# Design review: a minibinder against TsaE

The target was TsaE from a Parcubacteria group bacterium, a protein involved in making the threonylcarbamoyladenosine modification of tRNA. The sequence used may represent a single domain.

Target sequence: MKKIVVKTSKNIKDTKKIARFFVSKILKNKNKKALVVGLSGELGTGKTVFVRAVGGLLGIKRNINSPTFVIIKKYPMKNKYKYFFHLDAYRLKNEHELLQLGWREIVENKEHLVFIEWPENVVKIIPRNSHSIRISYSKKRYRTFKIQHNRRA

The site was rich in lysine. It took in the target's N-terminal strand (Lys2 to Thr8), the loop at Lys10, a helix bearing Lys13, Asp14, Lys17 and Ile18, and the strands and connecting loop from Arg134 to Lys146.

Starting binder, 93 residues: MIEWITPDELIEILKEVLEEDADIEIFLDDKNELEIEFNGKEYKIKPSDLKEDSDEETPFKTNDGEVYFLKKGDVKAKIAIDKDGDVEITISQ

Predicted complex (target, then binder):
């Protein structure tokens, strides 16, 4: 069964509401491996803003900044997910570069929550049961979040 | 150019969003009309038209607003409009 949820955000308050919805969903999720979330959308659509909102709800007090230059940032947490990984594949040329950074070890651990920006640059190694969030931006200053989860694909 | 659509035409758009992983933008405008942007085209539908075409699934009011259900074949859609005018669509097959 295929399911998509579409939500519109008119401002940062709405984006935080969408983050709350998503966090409640993933905290209830039962998984044998890392929970992986691919964030796609053009530059300036608010991918990192959304990650910050999620991180705040999960108790991460450090400022969450885009890891574009360092590729991967790891944040300890005190919930069912012991570590939050924030990845940005914008500068990666292919999947091999991410594999060399320890991607397999990251995604095999059920205590890991992984948010990866620009997942289309490494599509071949994104787990088949991952969550996808696409953020699009209209001329009317609104953002649309398209959220889906493929299970047992 | 904005084109007015029926509930049947809306569910066809939502089916393409689900099946083709297409992008869609939808919001409630200042006239309480649903405005949709899909494939570079703009569409409109009145929420009252959703009530008239949902004889099989009765719209109902929640604490947060109104919910409408659309169905065509195996495709189902739930459209929720809360009291603040925020729109959420759930599309499934």
């Amino acid at each position: 069964m295929k399911k998509i949820v579409v939500k519109t955000s008119k401002n940062i308050k709405d984006t935080k509401k969408i983050a709350r919805f998503f966090v409640s969903k993933i905290l209830k999720n039962k998984n044998k491996k890392a929970l992986v979330v691919g964030l796609s959308g053009e530059l300036g659509t608010g991918k990192t803003v959304f990650v910050r909102a999620v991180g705040g709800l999960l108790g991460i007090k450090r400022n969450i900044n885009s890891p574009t230059f360092v590729i991967i940032k790891k944040y300890p947490m005190k919930n069912k997910y012991k570590y939050f990984f924030h990845l940005d594949a914008y500068r990666l040329k292919n999947e091999h570069e991410l594999l060399q950074l320890g991607w397999r070890e990251i995604v095999e651990n059920k205590e890991h929550l992984v948010f990866i920006e620009w997942p289309e640059n490494v599509v071949k190694i994104i787990p088949r049961n991952s969550h996808s969030i696409r953020i699009s931006y209209s001329k009317k200053r609104y953002r649309t979040f398209k959220i889906q989860h493929n299970r047992r694909a | 150019m904005i084109e007015w659509i029926t509930p049947d035409e809306l569910i066809e758009i939502l089916k393409e969003v689900l099946e083709e992983d297409a992008d869609i933008e939808i919001f409630l405008d200042d006239k309480n009309e649903l405005e949709i942007e899909f494939n570079g085209k703009e569409y409109k539908i009145k929420p009252s038209d959703l009530k008239e075409d949902s004889d099989e699934e009765t719209p109902f009011k929640t604490n947060d607003g109104e919910v409408y259900f659309l169905k065509k074949g195996d495709v189902k859609a739930k459209i929720a409009i809360d009291k603040d005018g925020d729109v959420e669509i759930t599309i499934s097959q």

The binder's sixth strand paired with the target's N-terminal strand, its Ile89, Ile91 and Gln93 making backbone hydrogen bonds to target Val6, Ile4 and Lys2. Its first helix, the following loop and its first strand also met the site, and several of its acidic side chains formed salt bridges.

All structures and outcomes here were computed predictions, untested by experiment. Each mutant was built on the best design so far, the incumbent, and compared with it. Below, residues belong to the binder unless marked as the target's.

## 1. p.Ile89Val

The p.Ile89Val mutant's predicted binding outperformed that of the starting design. In the sixth strand, Val89 kept the backbone pairing that Ile89 had made with target Val6, while elsewhere Gly40 gained a backbone hydrogen bond to target Lys139. Valine suits a strand and is one methylene smaller, so it may have let the binder settle differently, though the unchanged local contact did not explain the gain. This mutant became the incumbent.

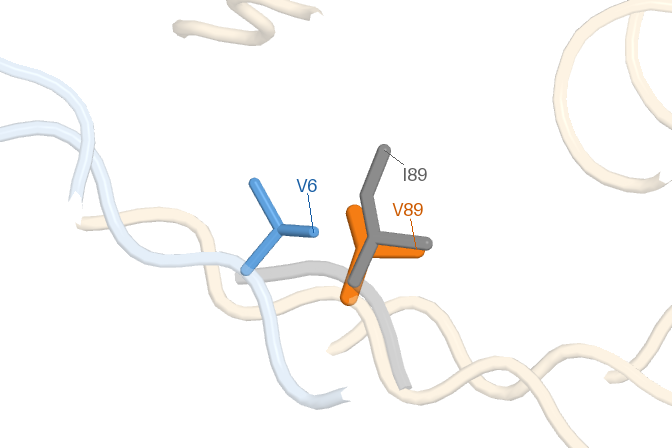
The p.Ile89Val mutation beside target Val6, with the old side chain in gray, the new one in orange and target residues in blue. These views use one predicted model apiece and draw its polar contacts as dashes; the text follows the consensus of the predictions, so the two can differ.

## 2. p.Glu37Pro/p.Thr90Pro

The binder with p.Glu37Pro/p.Thr90Pro was predicted to underperform the incumbent by a wide margin. Glu37, in the second strand, had rested against target Ser138 and Lys139 and hydrogen-bonded to the latter's backbone. Thr90, in the sixth, had lain against target Lys3 and Val5. The mutant could not be placed reliably on the target. Proline lacks an amide hydrogen and distorts strands, so either mutation could have been responsible. Both were dropped.

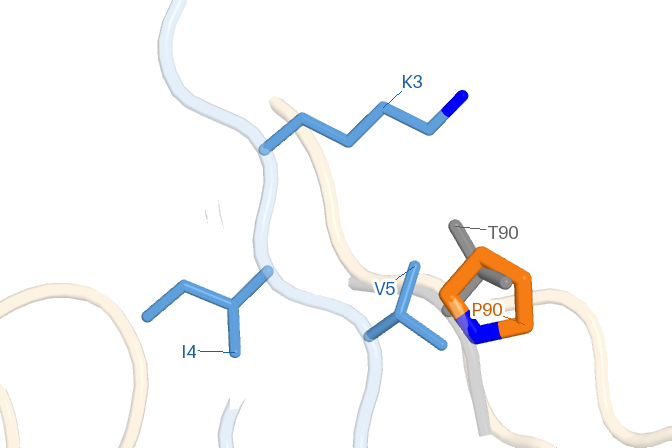
The p.Thr90Pro mutation near target Lys3, Ile4 and Val5, with the mutant laid onto the earlier design's pose.

## 3. p.Glu25Arg

In a word, the prediction for p.Glu25Arg was worse. Glu25, in the first strand, had hydrogen-bonded to target Ser138 and also packed against target Thr8 and Tyr142. Arg25 still touched target Ser138, but bonded to the backbone of target Tyr137 and left the other contacts behind. The Gly40 hydrogen bond and Thr90's contact with target Val5 also disappeared. A long, positive side chain probably suited this basic neighborhood less well, and Glu25 stayed.

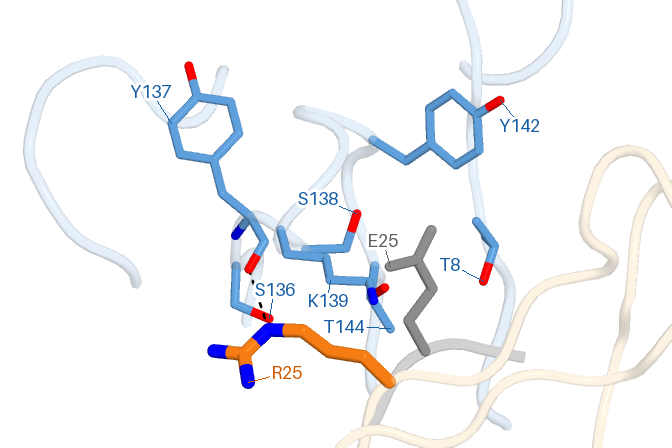
The p.Glu25Arg mutation among target residues including Thr8, Tyr137, Ser138 and Tyr142.

## 4. p.Asp84Asn/p.Gln93Tyr

For p.Asp84Asn/p.Gln93Tyr, binding was expected to fall sharply. Loop residue Asp84 had formed a salt bridge with target Lys17, whereas neutral Asn84 only grazed target Lys10. At the C-terminus, Tyr93 preserved the backbone pairing with target Lys2. Asp86 gained a salt bridge to target Lys10, but Glu25 lost its hold on target Ser138 and Tyr142, and Phe27 left target Lys10. The missing charge was a plausible cause, although the mutations were never separated. Neither was kept.

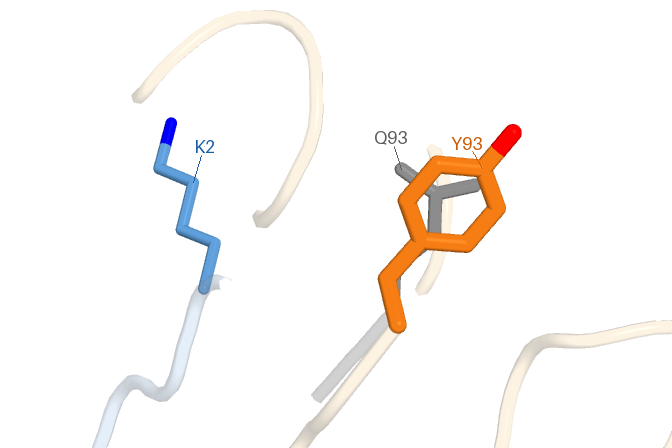
The p.Gln93Tyr mutation next to target Lys2.

## 5. p.Asp86Phe

The model estimated that p.Asp86Phe left binding about the same. Asp86, in the sixth strand, had bridged to target Lys17 while sitting close to the like charge of target Asp14. Phe86 packed against both, along with target Lys7 and Ile18, and Phe27 gained contact with target Thr8. Better packing and relief from repulsion may have roughly offset the lost salt bridge. The incumbent stood.

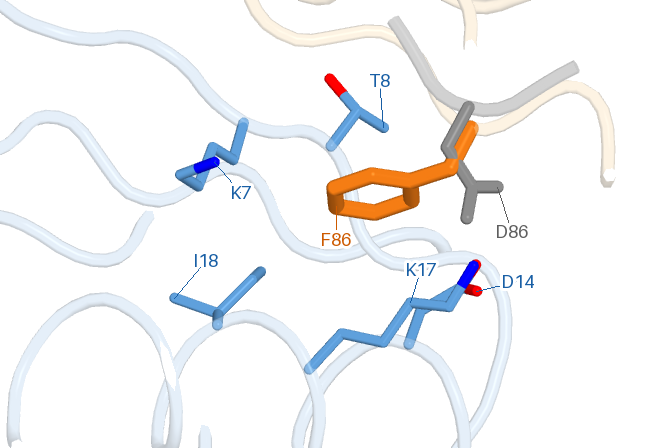
The p.Asp86Phe mutation with target Lys7, Thr8, Asp14, Lys17 and Ile18.

## 6. p.Ile24Ser/p.Glu25Thr

The p.Ile24Ser/p.Glu25Thr mutant's predicted binding fell far short of the incumbent's. Loop residue Ile24 had packed on target Val6 and made a backbone hydrogen bond to target Thr144; Ser24 only brushed the surface. Thr25 lay against target Ser136, Tyr137, Ser138 and Thr144, but lacked Glu25's hydrogen bond to target Ser138.

The preceding loop also changed partners. Asp21 and Ala22 released target Lys146, Val17 and Glu20 made backbone hydrogen bonds to it instead, and Asp23 bonded to target Ser136. Removing a hydrophobic contact and an acid together may have shifted the loop. Both mutations were discarded.

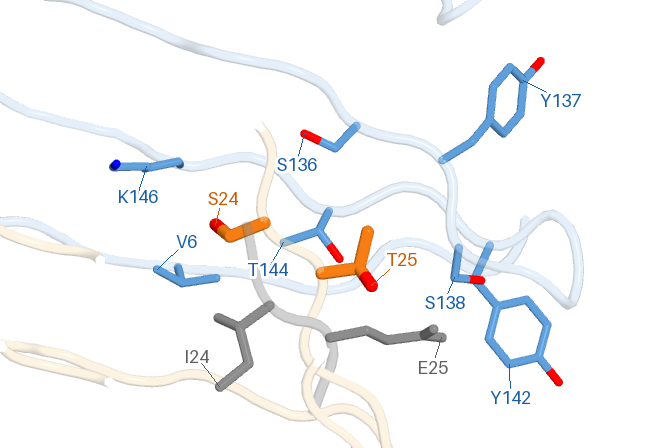
The p.Ile24Ser/p.Glu25Thr mutations near target Val6, Ser136, Ser138, Thr144 and Lys146.

## 7. p.Glu42Tyr

The binder with p.Glu42Tyr roughly matched the incumbent in predicted binding. In the third strand, glutamate and tyrosine alike only skimmed target Lys139 and Lys140, which suggested a peripheral position. Glu37's packing and Gly40's hydrogen bond to target Lys139 were lost at no evident cost, casting doubt on that bond as the source of the first mutant's gain. The mutation was not carried forward.

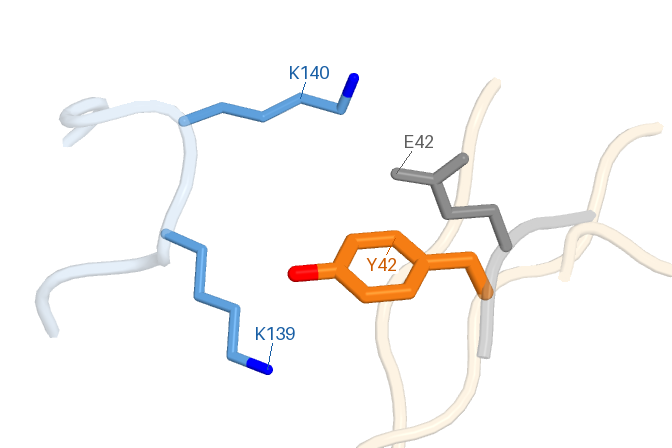
The p.Glu42Tyr mutation near target Lys139 and Lys140.

## 8. p.Asp23Ser

Summed up briefly, the prediction for p.Asp23Ser was far worse. Asp23, in the loop before the first strand, had packed against target Arg134 and formed a salt bridge with it. Ser23 made only glancing contact with target Arg134 and Lys146. Farther off, Phe27 and Leu28 lost target Lys10, and Glu35 lost its salt bridge to target Lys140. The pairing of carboxylate and guanidinium appeared to steady much of the interface, a job a small neutral hydroxyl could not do. Asp23 was retained.

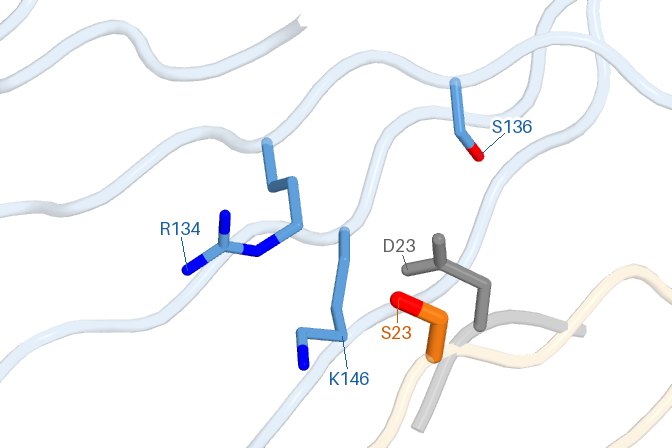
The p.Asp23Ser mutation with target Arg134, Ser136 and Lys146.

## 9. p.Glu35Arg

For p.Glu35Arg, the model expected binding to fall. Glu35, in the second strand, had formed a salt bridge with target Lys140, and Arg35 put a positive charge beside that same lysine. Phe27 and Leu28 again lost target Lys10, and Glu37 lost target Lys139. Turning attraction into repulsion was the likely cause, and the incumbent was unchanged.

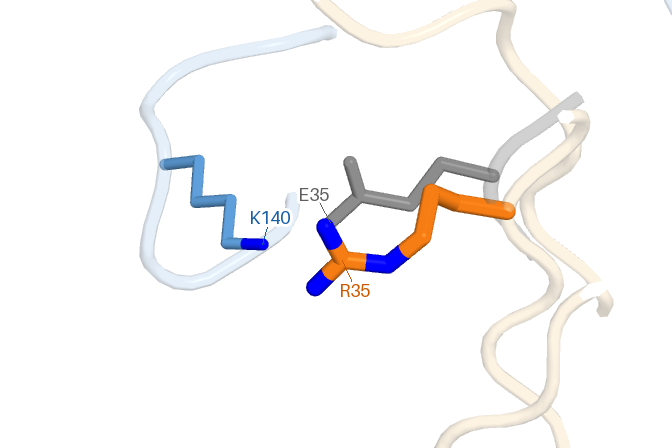
The p.Glu35Arg mutation beside target Lys140.

## 10. p.Asp21Lys

By the model's estimate, p.Asp21Lys diminished binding. Loop residue Asp21 had held target Lys146 through a salt bridge and a backbone hydrogen bond, while Lys21 found no lasting partner. Ala22 also let go of target Lys146, and Phe27 and Glu35 lost target Lys140. A new salt bridge from Glu20 to target Lys2 apparently did not compensate for reversing the charge in this loop. The mutation was dropped.

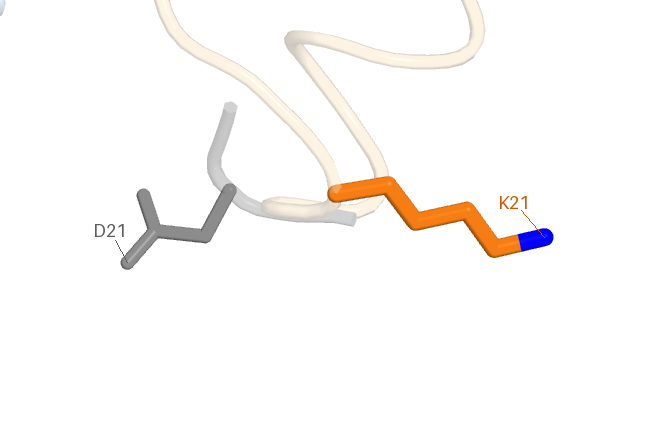
The p.Asp21Lys mutation, with the old binder laid onto the new pose and no target residue close enough to be drawn.

## 11. p.Phe60Asp/p.Asp86Phe

The p.Phe60Asp/p.Asp86Phe mutant's predicted binding surpassed the incumbent's. As before, Phe86 exchanged the salt bridge and nearby like charge for packing on target Lys7, Asp14, Lys17 and Ile18, and Phe27 reached target Thr8. Loop position 60 made no persistent contact with the target as either residue.

Because p.Asp86Phe alone had been neutral on the same incumbent, the gain pointed to p.Phe60Asp, by itself or in combination. The contacts did not explain it; an effect on the binder's fold or overall charge was possible. Both mutations were carried forward.

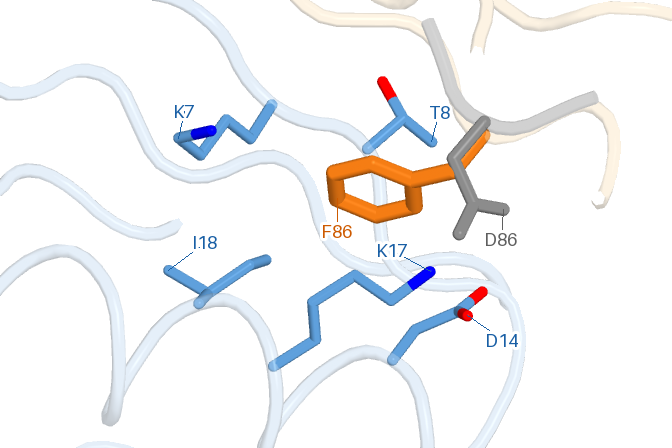
The p.Asp86Phe mutation among target Lys7, Thr8, Asp14, Lys17 and Ile18.

## 12. p.Thr90Val/p.Ile91Lys

The binder with p.Thr90Val/p.Ile91Lys was predicted to trail the incumbent by far. Thr90 had packed on target Lys3, and Ile91 had paired through its backbone with target Ile4. No trustworthy pose emerged for the mutant. Replacing a hydrophobic, strand-favoring residue with lysine opposite a lysine-rich strand seemed the more disruptive change, but an effect of Val90 could not be excluded. Neither was adopted.

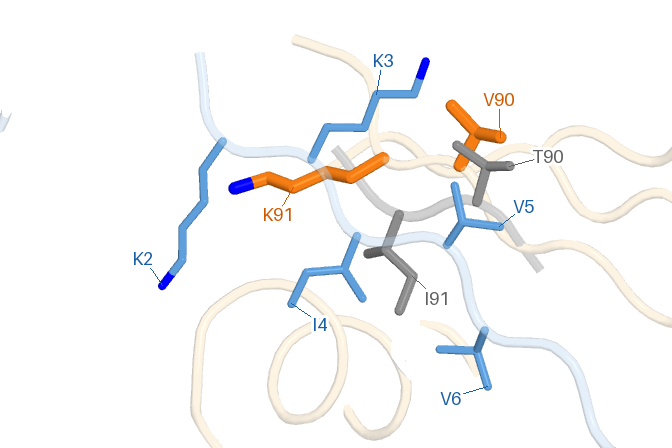
The p.Thr90Val/p.Ile91Lys mutations along target Lys2 to Val6, with the mutant laid onto the earlier design's pose.

## 13. p.Glu25Arg

On the newer incumbent, the one-word prediction for p.Glu25Arg was worse. Arg25 again gave up the hydrogen bond to target Ser138 and the packing on target Thr8 and Tyr142. It bonded to the backbone of target Tyr137 and lay against that residue and target Ser138 and Thr144, while Asp23 lost contact with target Ser136. The repeat strengthened the inference that this spot preferred glutamate, which stayed.

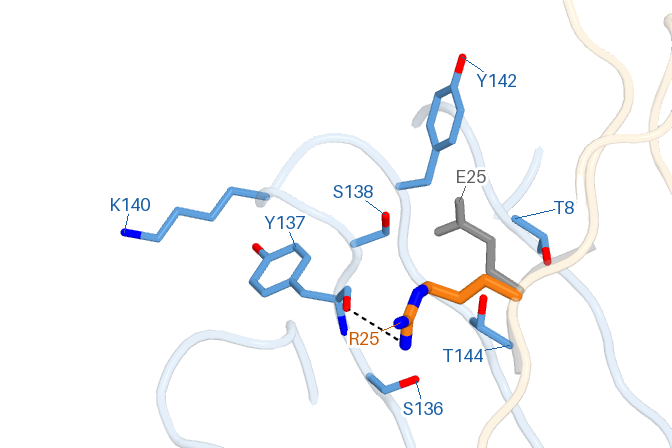
The p.Glu25Arg mutation with target residues including Thr8, Tyr137, Ser138, Tyr142 and Thr144.

## 14. p.Glu88Ser

For p.Glu88Ser, binding was expected to rise. Glu88, in the sixth strand, had packed on target Val5 and Lys7 and formed a salt bridge with the latter. Ser88 gave up the valine contact but still lay against target Lys7, now with a hydrogen bond. Asp84 gained a salt bridge to target Lys13. The shorter side chain may have let this end of the binder sit better against the target's helix, outweighing the lost charge pair. This mutant became the incumbent.

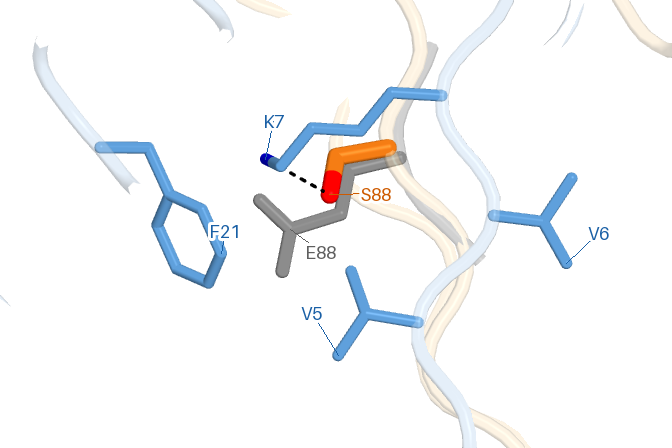
The p.Glu88Ser mutation with target Val5, Val6, Lys7 and Phe21.

## 15. p.Ala22Gly/p.Glu37Gln

The model estimated that p.Ala22Gly/p.Glu37Gln weakened binding. Gly22 kept the loop's backbone hydrogen bond to target Lys146. Glu37 had packed on target Ser138, whereas Gln37 made only faint contact with target Ser138 and Lys139. Glycine may have loosened the loop, or the amide may have weakened attraction to nearby target lysines; the pair did not distinguish these possibilities. Both were dropped.

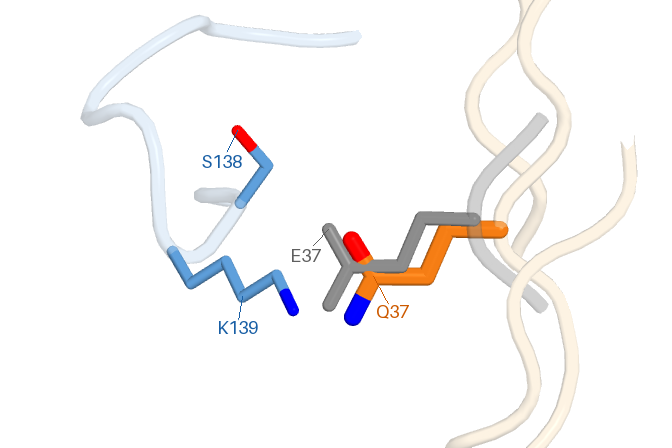
The p.Glu37Gln mutation near target Ser138 and Lys139.

## The resulting design

The best design was mutant 14, carrying p.Phe60Asp/p.Asp86Phe/p.Glu88Ser/p.Ile89Val. Its predicted binding was far better than the starting design's, and its interface was modelled with confidence.

Final sequence: MIEWITPDELIEILKEVLEEDADIEIFLDDKNELEIEFNGKEYKIKPSDLKEDSDEETPDKTNDGEVYFLKKGDVKAKIAIDKDGFVSVTISQ

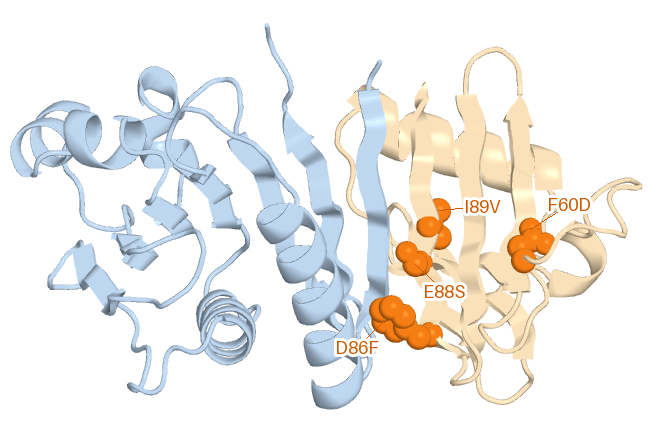
The whole final complex, with the target in pale blue, the binder in pale orange and side chains that differ from the start as orange spheres.

## What the target wanted from a binder

The predictions favored an intact strand pairing, with Val89, Ile91 and Gln93 bonded through their backbones to target Val6, Ile4 and Lys2. Valine did better than isoleucine at 89, and a small polar serine did better than glutamate at 88, facing target Lys7. Phenylalanine at 86 packed against the target's helix, but accompanied a gain only alongside Asp60, away from the interface.

Around that strand, the predictions favored acids at particular places: Asp23 for target Arg134, Asp21 for target Lys146, Glu25 for target Ser138, and Glu35 near target Lys140, although that last salt bridge was not evident in the final model. Asp84, facing target Lys13 and Lys17, and hydrophobic Ile24, on target Val6, also seemed worth keeping, on the weaker evidence of double mutants. Leu18, Phe27 and Asp82 supplied further contacts but were never varied, while position 42 tolerated tyrosine.

The predictions disfavored positive charge at 21, 25 and 35, and serine in place of Asp23. Double mutants that put prolines into the second and sixth strands, or Val90 and Lys91 into the sixth, had no dependable pose at all. Salt bridges were not equally valuable: those at 86 and 88 could be traded away, while those of the loop facing target Arg134 and Lys146 were best preserved.